# Fitting a nanobody to a Streptomyces recombinase family protein

An exposed β-strand poses a double problem for a binder. Its backbone needs hydrogen-bond partners in the right register, while its side chains, here a mix of acidic, aromatic and aliphatic groups, each need suitable neighbours. Such a strand, with nearby helices and loops, formed the site on this target, a Streptomyces recombinase family protein (possibly just one domain of it). Every structure and binding outcome below was predicted by computer, and none was measured.

Target: MLYACHELGDPVATLRLLRTRALDRGWVVHAELYDLCPLAARSTQRPQWQLVMKLLTQGDAQAVLVLKEAQIELERRHQLEVRRRLEVVGATAHFLLEPRRSRREVLRRGGG

Starting nanobody: QVQLVESGGGLVQAGGSLRLSCAASGITVSDYVMAWYRQDPGKQRALVARISTSGIIEYDDSVKGRFTISRDNAKNTVHLQMNSLKPEDTAVYYCNAQSRRRMAIYWGQGTQVTVSS

Residues are numbered sequentially along each chain, without an antibody numbering scheme. At the start, the binder's CDR3 loop and the framework after it ran alongside the target strand. Binder Met103, Ile105 and Trp107 made backbone hydrogen bonds with target Tyr34, Glu32 and His30, respectively. A script chose substitutions, all in the binder, and each variant was compared with the working design, the best one so far.

Variant 1. With p.Arg102Lys + p.Ile105Phe, computed binding went down sharply. Arg102 had hydrogen-bonded through its backbone to target Gln48, and Ile105 had both paired with and packed against target Glu32. The variant could not be placed reliably on the target. Lysine kept the charge, while phenylalanine added a bulky ring, but neither could be blamed separately.

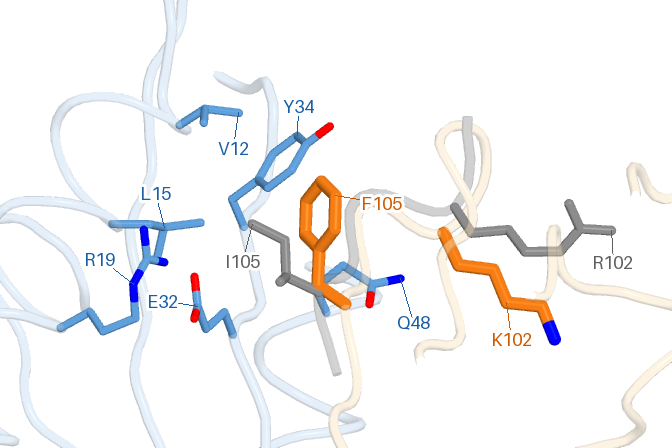
Close-up of p.Arg102Lys + p.Ile105Phe near target Glu32, Tyr34 and Gln48, with old side chains gray, new ones orange and target residues blue. Here and below, any dashes link polar atoms that lie close in one sampled model; only those that persist from model to model count as bonds in the text.

Variant 2. The pair p.Ser99Thr + p.Ile105Leu was far inferior by the score. Ser99 had only grazed target Tyr34, whereas Ile105 sat within the strand pairing, and the model now found no convincing arrangement. Leucine lacks the β-branching that suits isoleucine to strands, which may have mattered, though threonine could also have contributed.

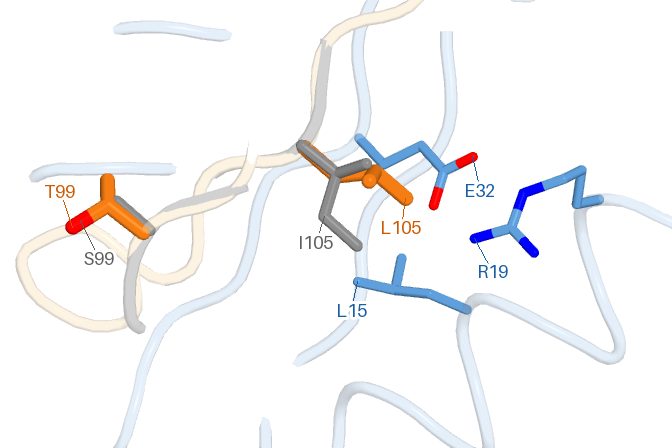
The p.Ser99Thr + p.Ile105Leu variant laid onto the earlier pose, with target Leu15, Arg19 and Glu32.

Variant 3. On its own, p.Tyr106Asp made the nanobody much less likely to bind, by the model. Tyr106 had rested against target Ala31, and no dependable complex emerged without it. A short, charged side chain was probably a poor cover for that nonpolar spot.

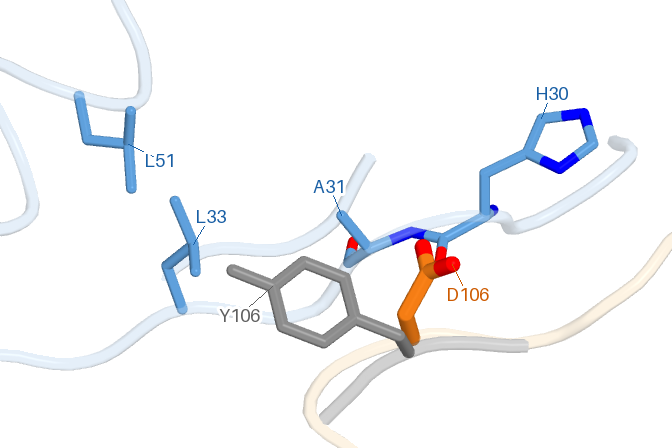
The p.Tyr106Asp variant laid onto the earlier pose, with target His30, Ala31 and Leu33.

Variant 4. After p.Arg100Ser, computed binding fell steeply. Arg100 had made only glancing contact with target Tyr34, yet the variant's position on the target became uncertain. So faint a contact did not explain the loss; arginine's charge or its effect on loop shape may have counted.

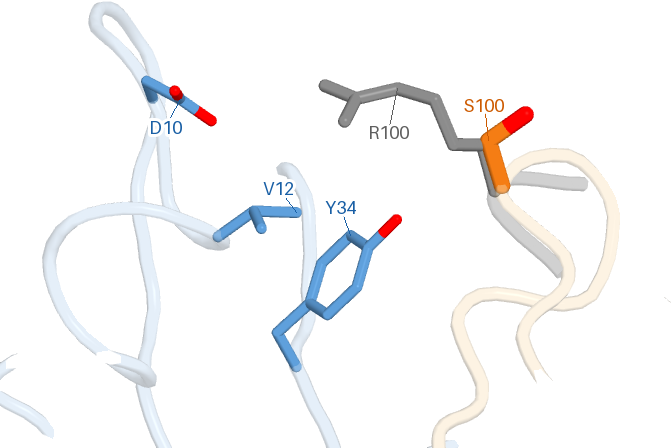
The p.Arg100Ser variant laid onto the earlier pose, with target Asp10, Val12 and Tyr34.

Variant 5. The single substitution p.Ile105His proved far inferior by the score. Where isoleucine had lain against target Glu32, histidine left no trustworthy binding mode. Backbone hydrogen bonds are available to either residue, so the side chain's shape, polarity or strand preference was the likely difference.

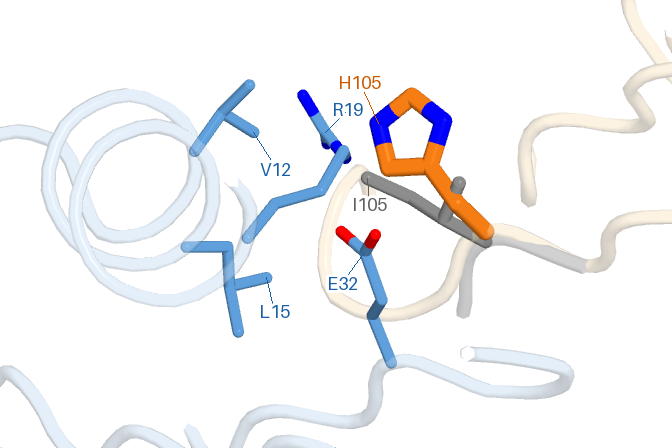
The p.Ile105His variant laid onto the earlier pose, with target Leu15, Arg19 and Glu32.

Variant 6. Combining p.Ser99Arg + p.Tyr106Glu sent computed binding far down. A light touch on target Tyr34 and packing on target Ala31 gave way to an unresolved interface. An acid had again replaced the ring at 106, echoing variant 3, although the large arginine at 99 confounded the comparison.

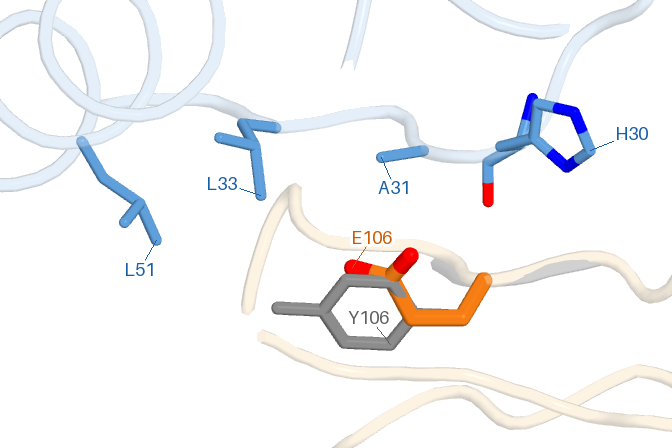
Close-up of p.Tyr106Glu laid onto the earlier pose, with target His30, Ala31 and Leu33.

Variant 7. By the model, p.Ile105Arg + p.Tyr106Trp was much less likely to bind. The original residues had packed on target Glu32 and Ala31; their replacements could not be positioned with confidence. Arginine might in principle pair with the glutamate, but target Arg19 was also nearby. The effect of tryptophan could not be separated out.

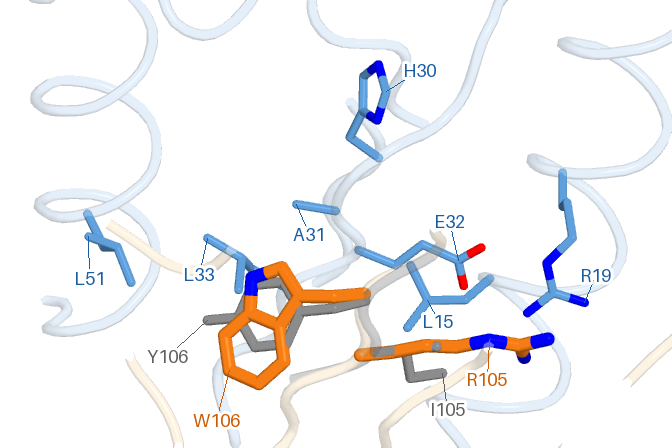
The p.Ile105Arg + p.Tyr106Trp variant laid onto the earlier pose, with target Arg19, Ala31, Glu32 and Leu33.

Variant 8. With p.Val33Thr + p.Met103Gln, computed binding went up sharply, and this became the working design. Gln103 kept methionine's backbone pairing with target Tyr34 and its packing on target Tyr34, Leu36 and Gln48. Its side chain added a hydrogen bond to the Tyr34 backbone, while binder Arg102 lost its bond to Gln48. Glutamine has about methionine's reach but ends in an amide, plausibly a good match for an exposed strand edge. Position 33, in CDR1, made no lasting target contact before or after, but a contribution from it could not be excluded.

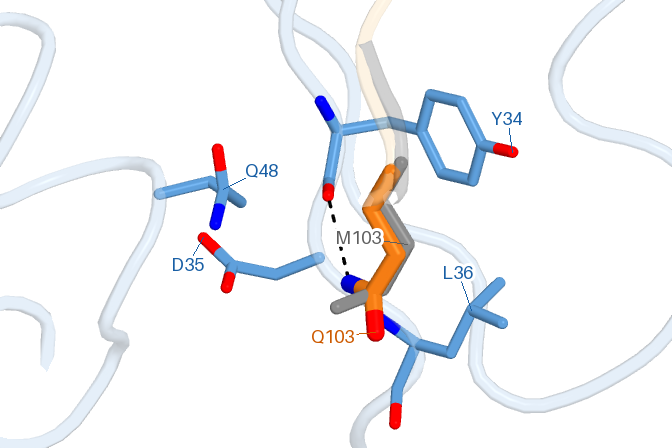
Close-up of p.Met103Gln with target Tyr34, Asp35, Leu36 and Gln48.

Variant 9. Next came p.Ser99Lys + p.Arg102Tyr, which was inferior by the score. Lys99 gave up serine's faint contact with target Tyr34, and Tyr102 merely brushed target Gln48, as arginine had. These small differences offered no clear explanation.

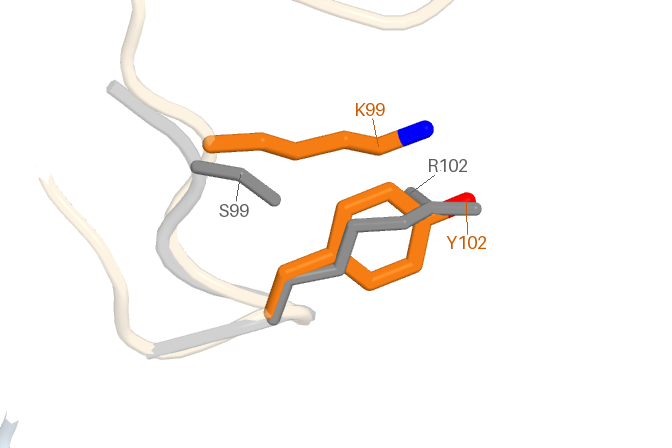
Close-up of p.Ser99Lys + p.Arg102Tyr, with no target residue near enough to be drawn.

Variant 10. For p.Ser99Lys + p.Tyr106Trp, computed binding dropped a long way. Trp106 retained the packing on target Ala31 and extended it to target His30. Hydrogen bonds also appeared from binder Gln1 to target Asp60 and from the binder's Arg102 backbone to target Gln48. Those gains did not account for a decline. Lys99, again out of steady contact, was shared with variant 9 and may have disturbed the loop.

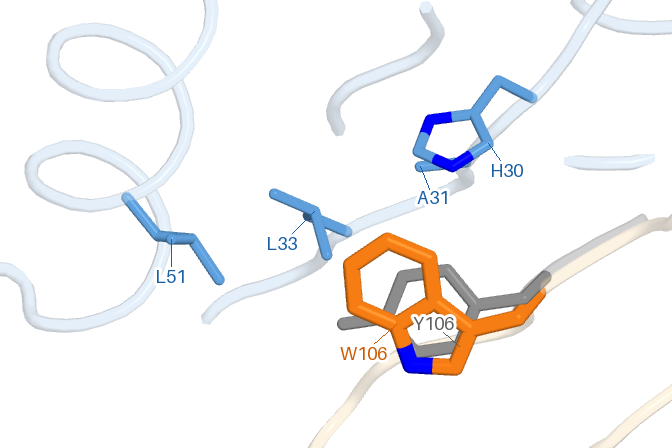
Close-up of p.Tyr106Trp with target His30, Ala31 and Leu33.

Variant 11. The substitution p.Ile56Ser made the nanobody more likely to bind, by the model, and was carried into the working design. Neither residue at this CDR2 position stayed in contact with the target. The gain belonged to this substitution alone, but was presumably indirect, perhaps arising from a small polar group suiting the nanobody's own surface.

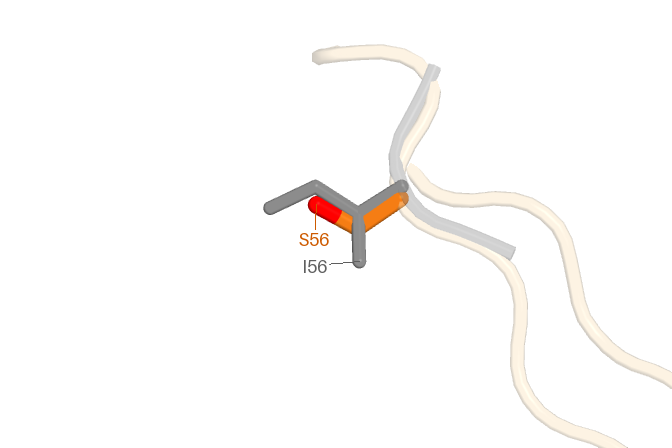
Close-up of p.Ile56Ser, with no target residue near enough to be drawn.

Variant 12. The score placed p.Arg102Glu + p.Gln103Ile far below the working design. Arg102 had only skimmed target Gln48, but Gln103 had been hydrogen-bonded to target Tyr34, and the variant had no credible docked structure. Isoleucine cannot make a side-chain hydrogen bond, and glutamate reversed a charge. Either could have been costly.

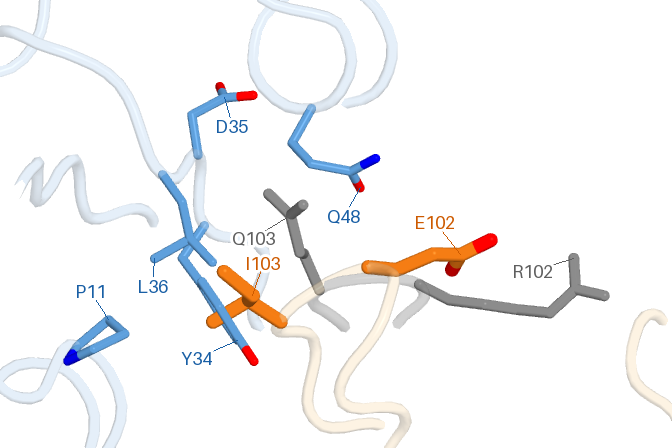
The p.Arg102Glu + p.Gln103Ile variant laid onto the earlier pose, with target Tyr34, Asp35, Leu36 and Gln48.

Variant 13. Computed binding went down heavily with p.Gln103Tyr + p.Ile105His. Both positions kept their backbone pairing and packing partners. Tyr103 lost the side-chain bond to the backbone of target Tyr34, though its own backbone gained one to target Gln48, and His105 added a hydrogen bond to target Glu32. The missing amide may have hurt, and so may histidine, which had already fared badly alone.

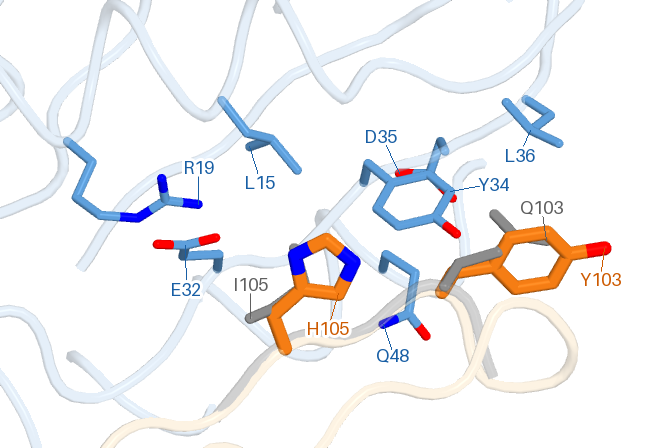
Close-up of p.Gln103Tyr + p.Ile105His with target Glu32, Tyr34, Leu36 and Gln48.

Variant 14. The model judged p.Arg100Thr + p.Tyr106Met less likely to bind. Thr100 still grazed target Tyr34, Met106 still packed on target Ala31, and the backbones of binder Arg102 and Gln103 gained hydrogen bonds to target Gln48. The contacts left the decline unexplained, although losing the arginine or the flat ring would fit earlier results.

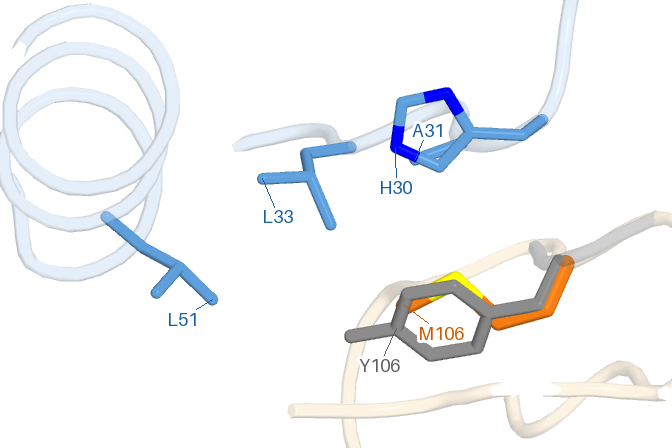
Close-up of p.Tyr106Met with target His30, Ala31 and Leu33.

Variant 15. Introducing p.Gln98Trp + p.Arg100Trp gave a design far inferior by the score. The old residues had been at the fringe, just reaching target Val12 and Tyr34, and the new complex was too uncertain to interpret. The large rings may have crowded the loop, or the loss of Arg100 may again have mattered.

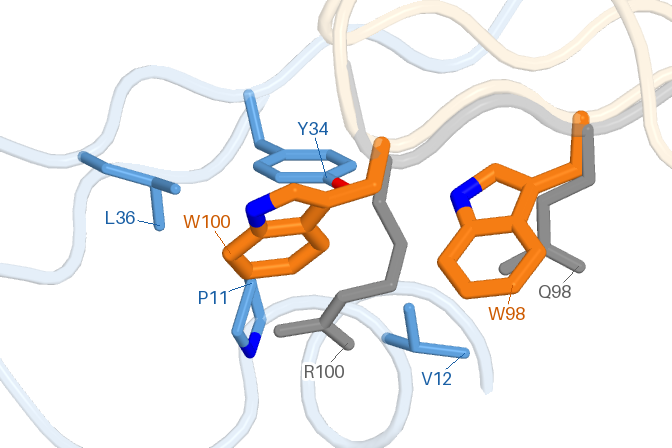
The p.Gln98Trp + p.Arg100Trp variant laid onto the earlier pose, with target Pro11, Val12, Tyr34 and Leu36.

Variant 16. Under p.Ile105Asn + p.Tyr106His, computed binding went down markedly. Asn105 preserved the pairing and packing with target Glu32 and added a hydrogen bond to it. His106 made only slight contact with target His30 and Ala31, where tyrosine had packed on Ala31. The extra polar bond apparently could not offset thinner packing, asparagine's weak strand preference, or both.

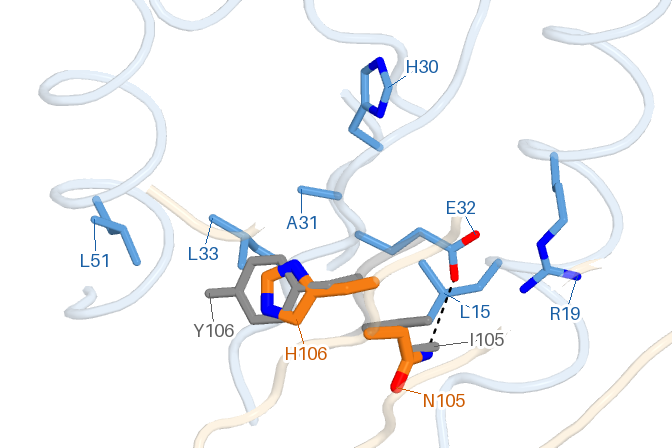
Close-up of p.Ile105Asn + p.Tyr106His with target Arg19, His30, Ala31 and Glu32.

Variant 17. The combination p.Arg102Tyr + p.Tyr106Trp was superior by the score and became the working design. Tyr102, like arginine, hardly reached target Gln48. Trp106 spread beyond target Ala31 onto His30, Leu33 and Leu55, and binder Trp107 gained packing on His30. The larger ring plausibly buried more nonpolar surface, though this variant did not isolate it. Each substitution had earlier lost alongside Lys99, which cast suspicion on the lysine, but Ser56 had also arrived since then.

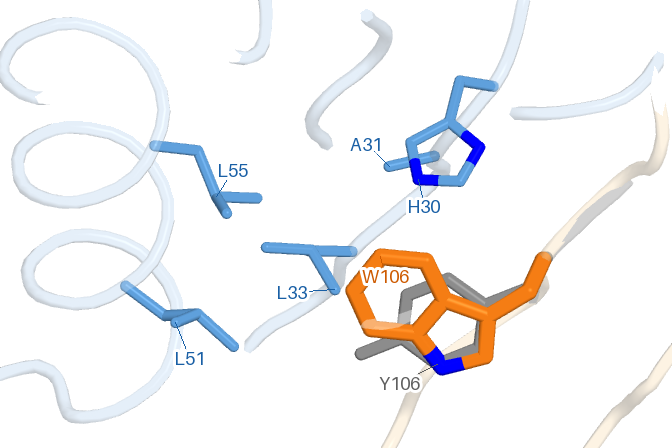
Close-up of p.Tyr106Trp with target His30, Ala31, Leu33 and Leu55.

Variant 17 was the best design overall, carrying p.Val33Thr + p.Ile56Ser + p.Arg102Tyr + p.Met103Gln + p.Tyr106Trp. By the model, it was far more likely to bind than the starting nanobody, and its interface was predicted with confidence.

Final nanobody: QVQLVESGGGLVQAGGSLRLSCAASGITVSDYTMAWYRQDPGKQRALVARISTSGSIEYDDSVKGRFTISRDNAKNTVHLQMNSLKPEDTAVYYCNAQSRRYQAIWWGQGTQVTVSS

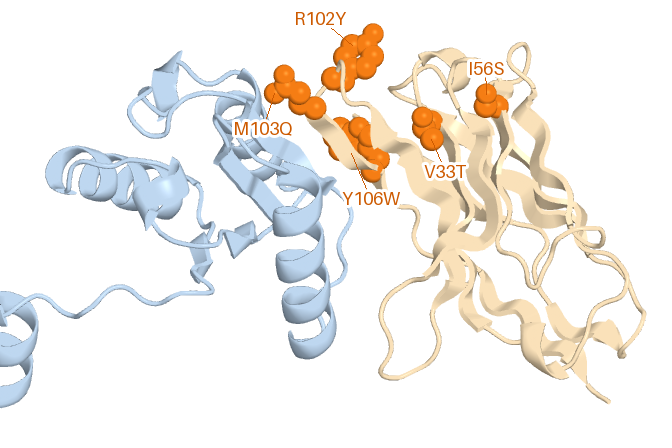
The whole final complex, with the target pale blue, the binder pale orange and side chains that differ from the start as orange spheres.

For this target, the predictions favored a binder that paired its backbone with target Tyr34, Glu32 and His30 through positions 103, 105 and 107. They favored a slender side chain with an amide tip at 103, β-branched isoleucine at 105, and a large aromatic at 106 to cover target Ala31, Leu33 and Leu55. Binder Trp107, never varied, packed on target Arg19, Val29, His30 and Glu32. Other unchanged framework residues completed the interface: binder Gln1, Val2, Gln44 and Arg45 met target Asp60, His30, Thr20 and Leu23, respectively. Away from the site, serine at 56 was preferred to isoleucine.

The predictions disfavored an acid at 106, and every variant that replaced Ile105, Arg100 or Ser99 lost ground, although most carried a second substitution and Ser99 was never changed alone. Extra hydrogen bonds to target Glu32 or Gln48 did not rescue any variant, so the safer modelled course was to preserve the strand pairing and the packing around it.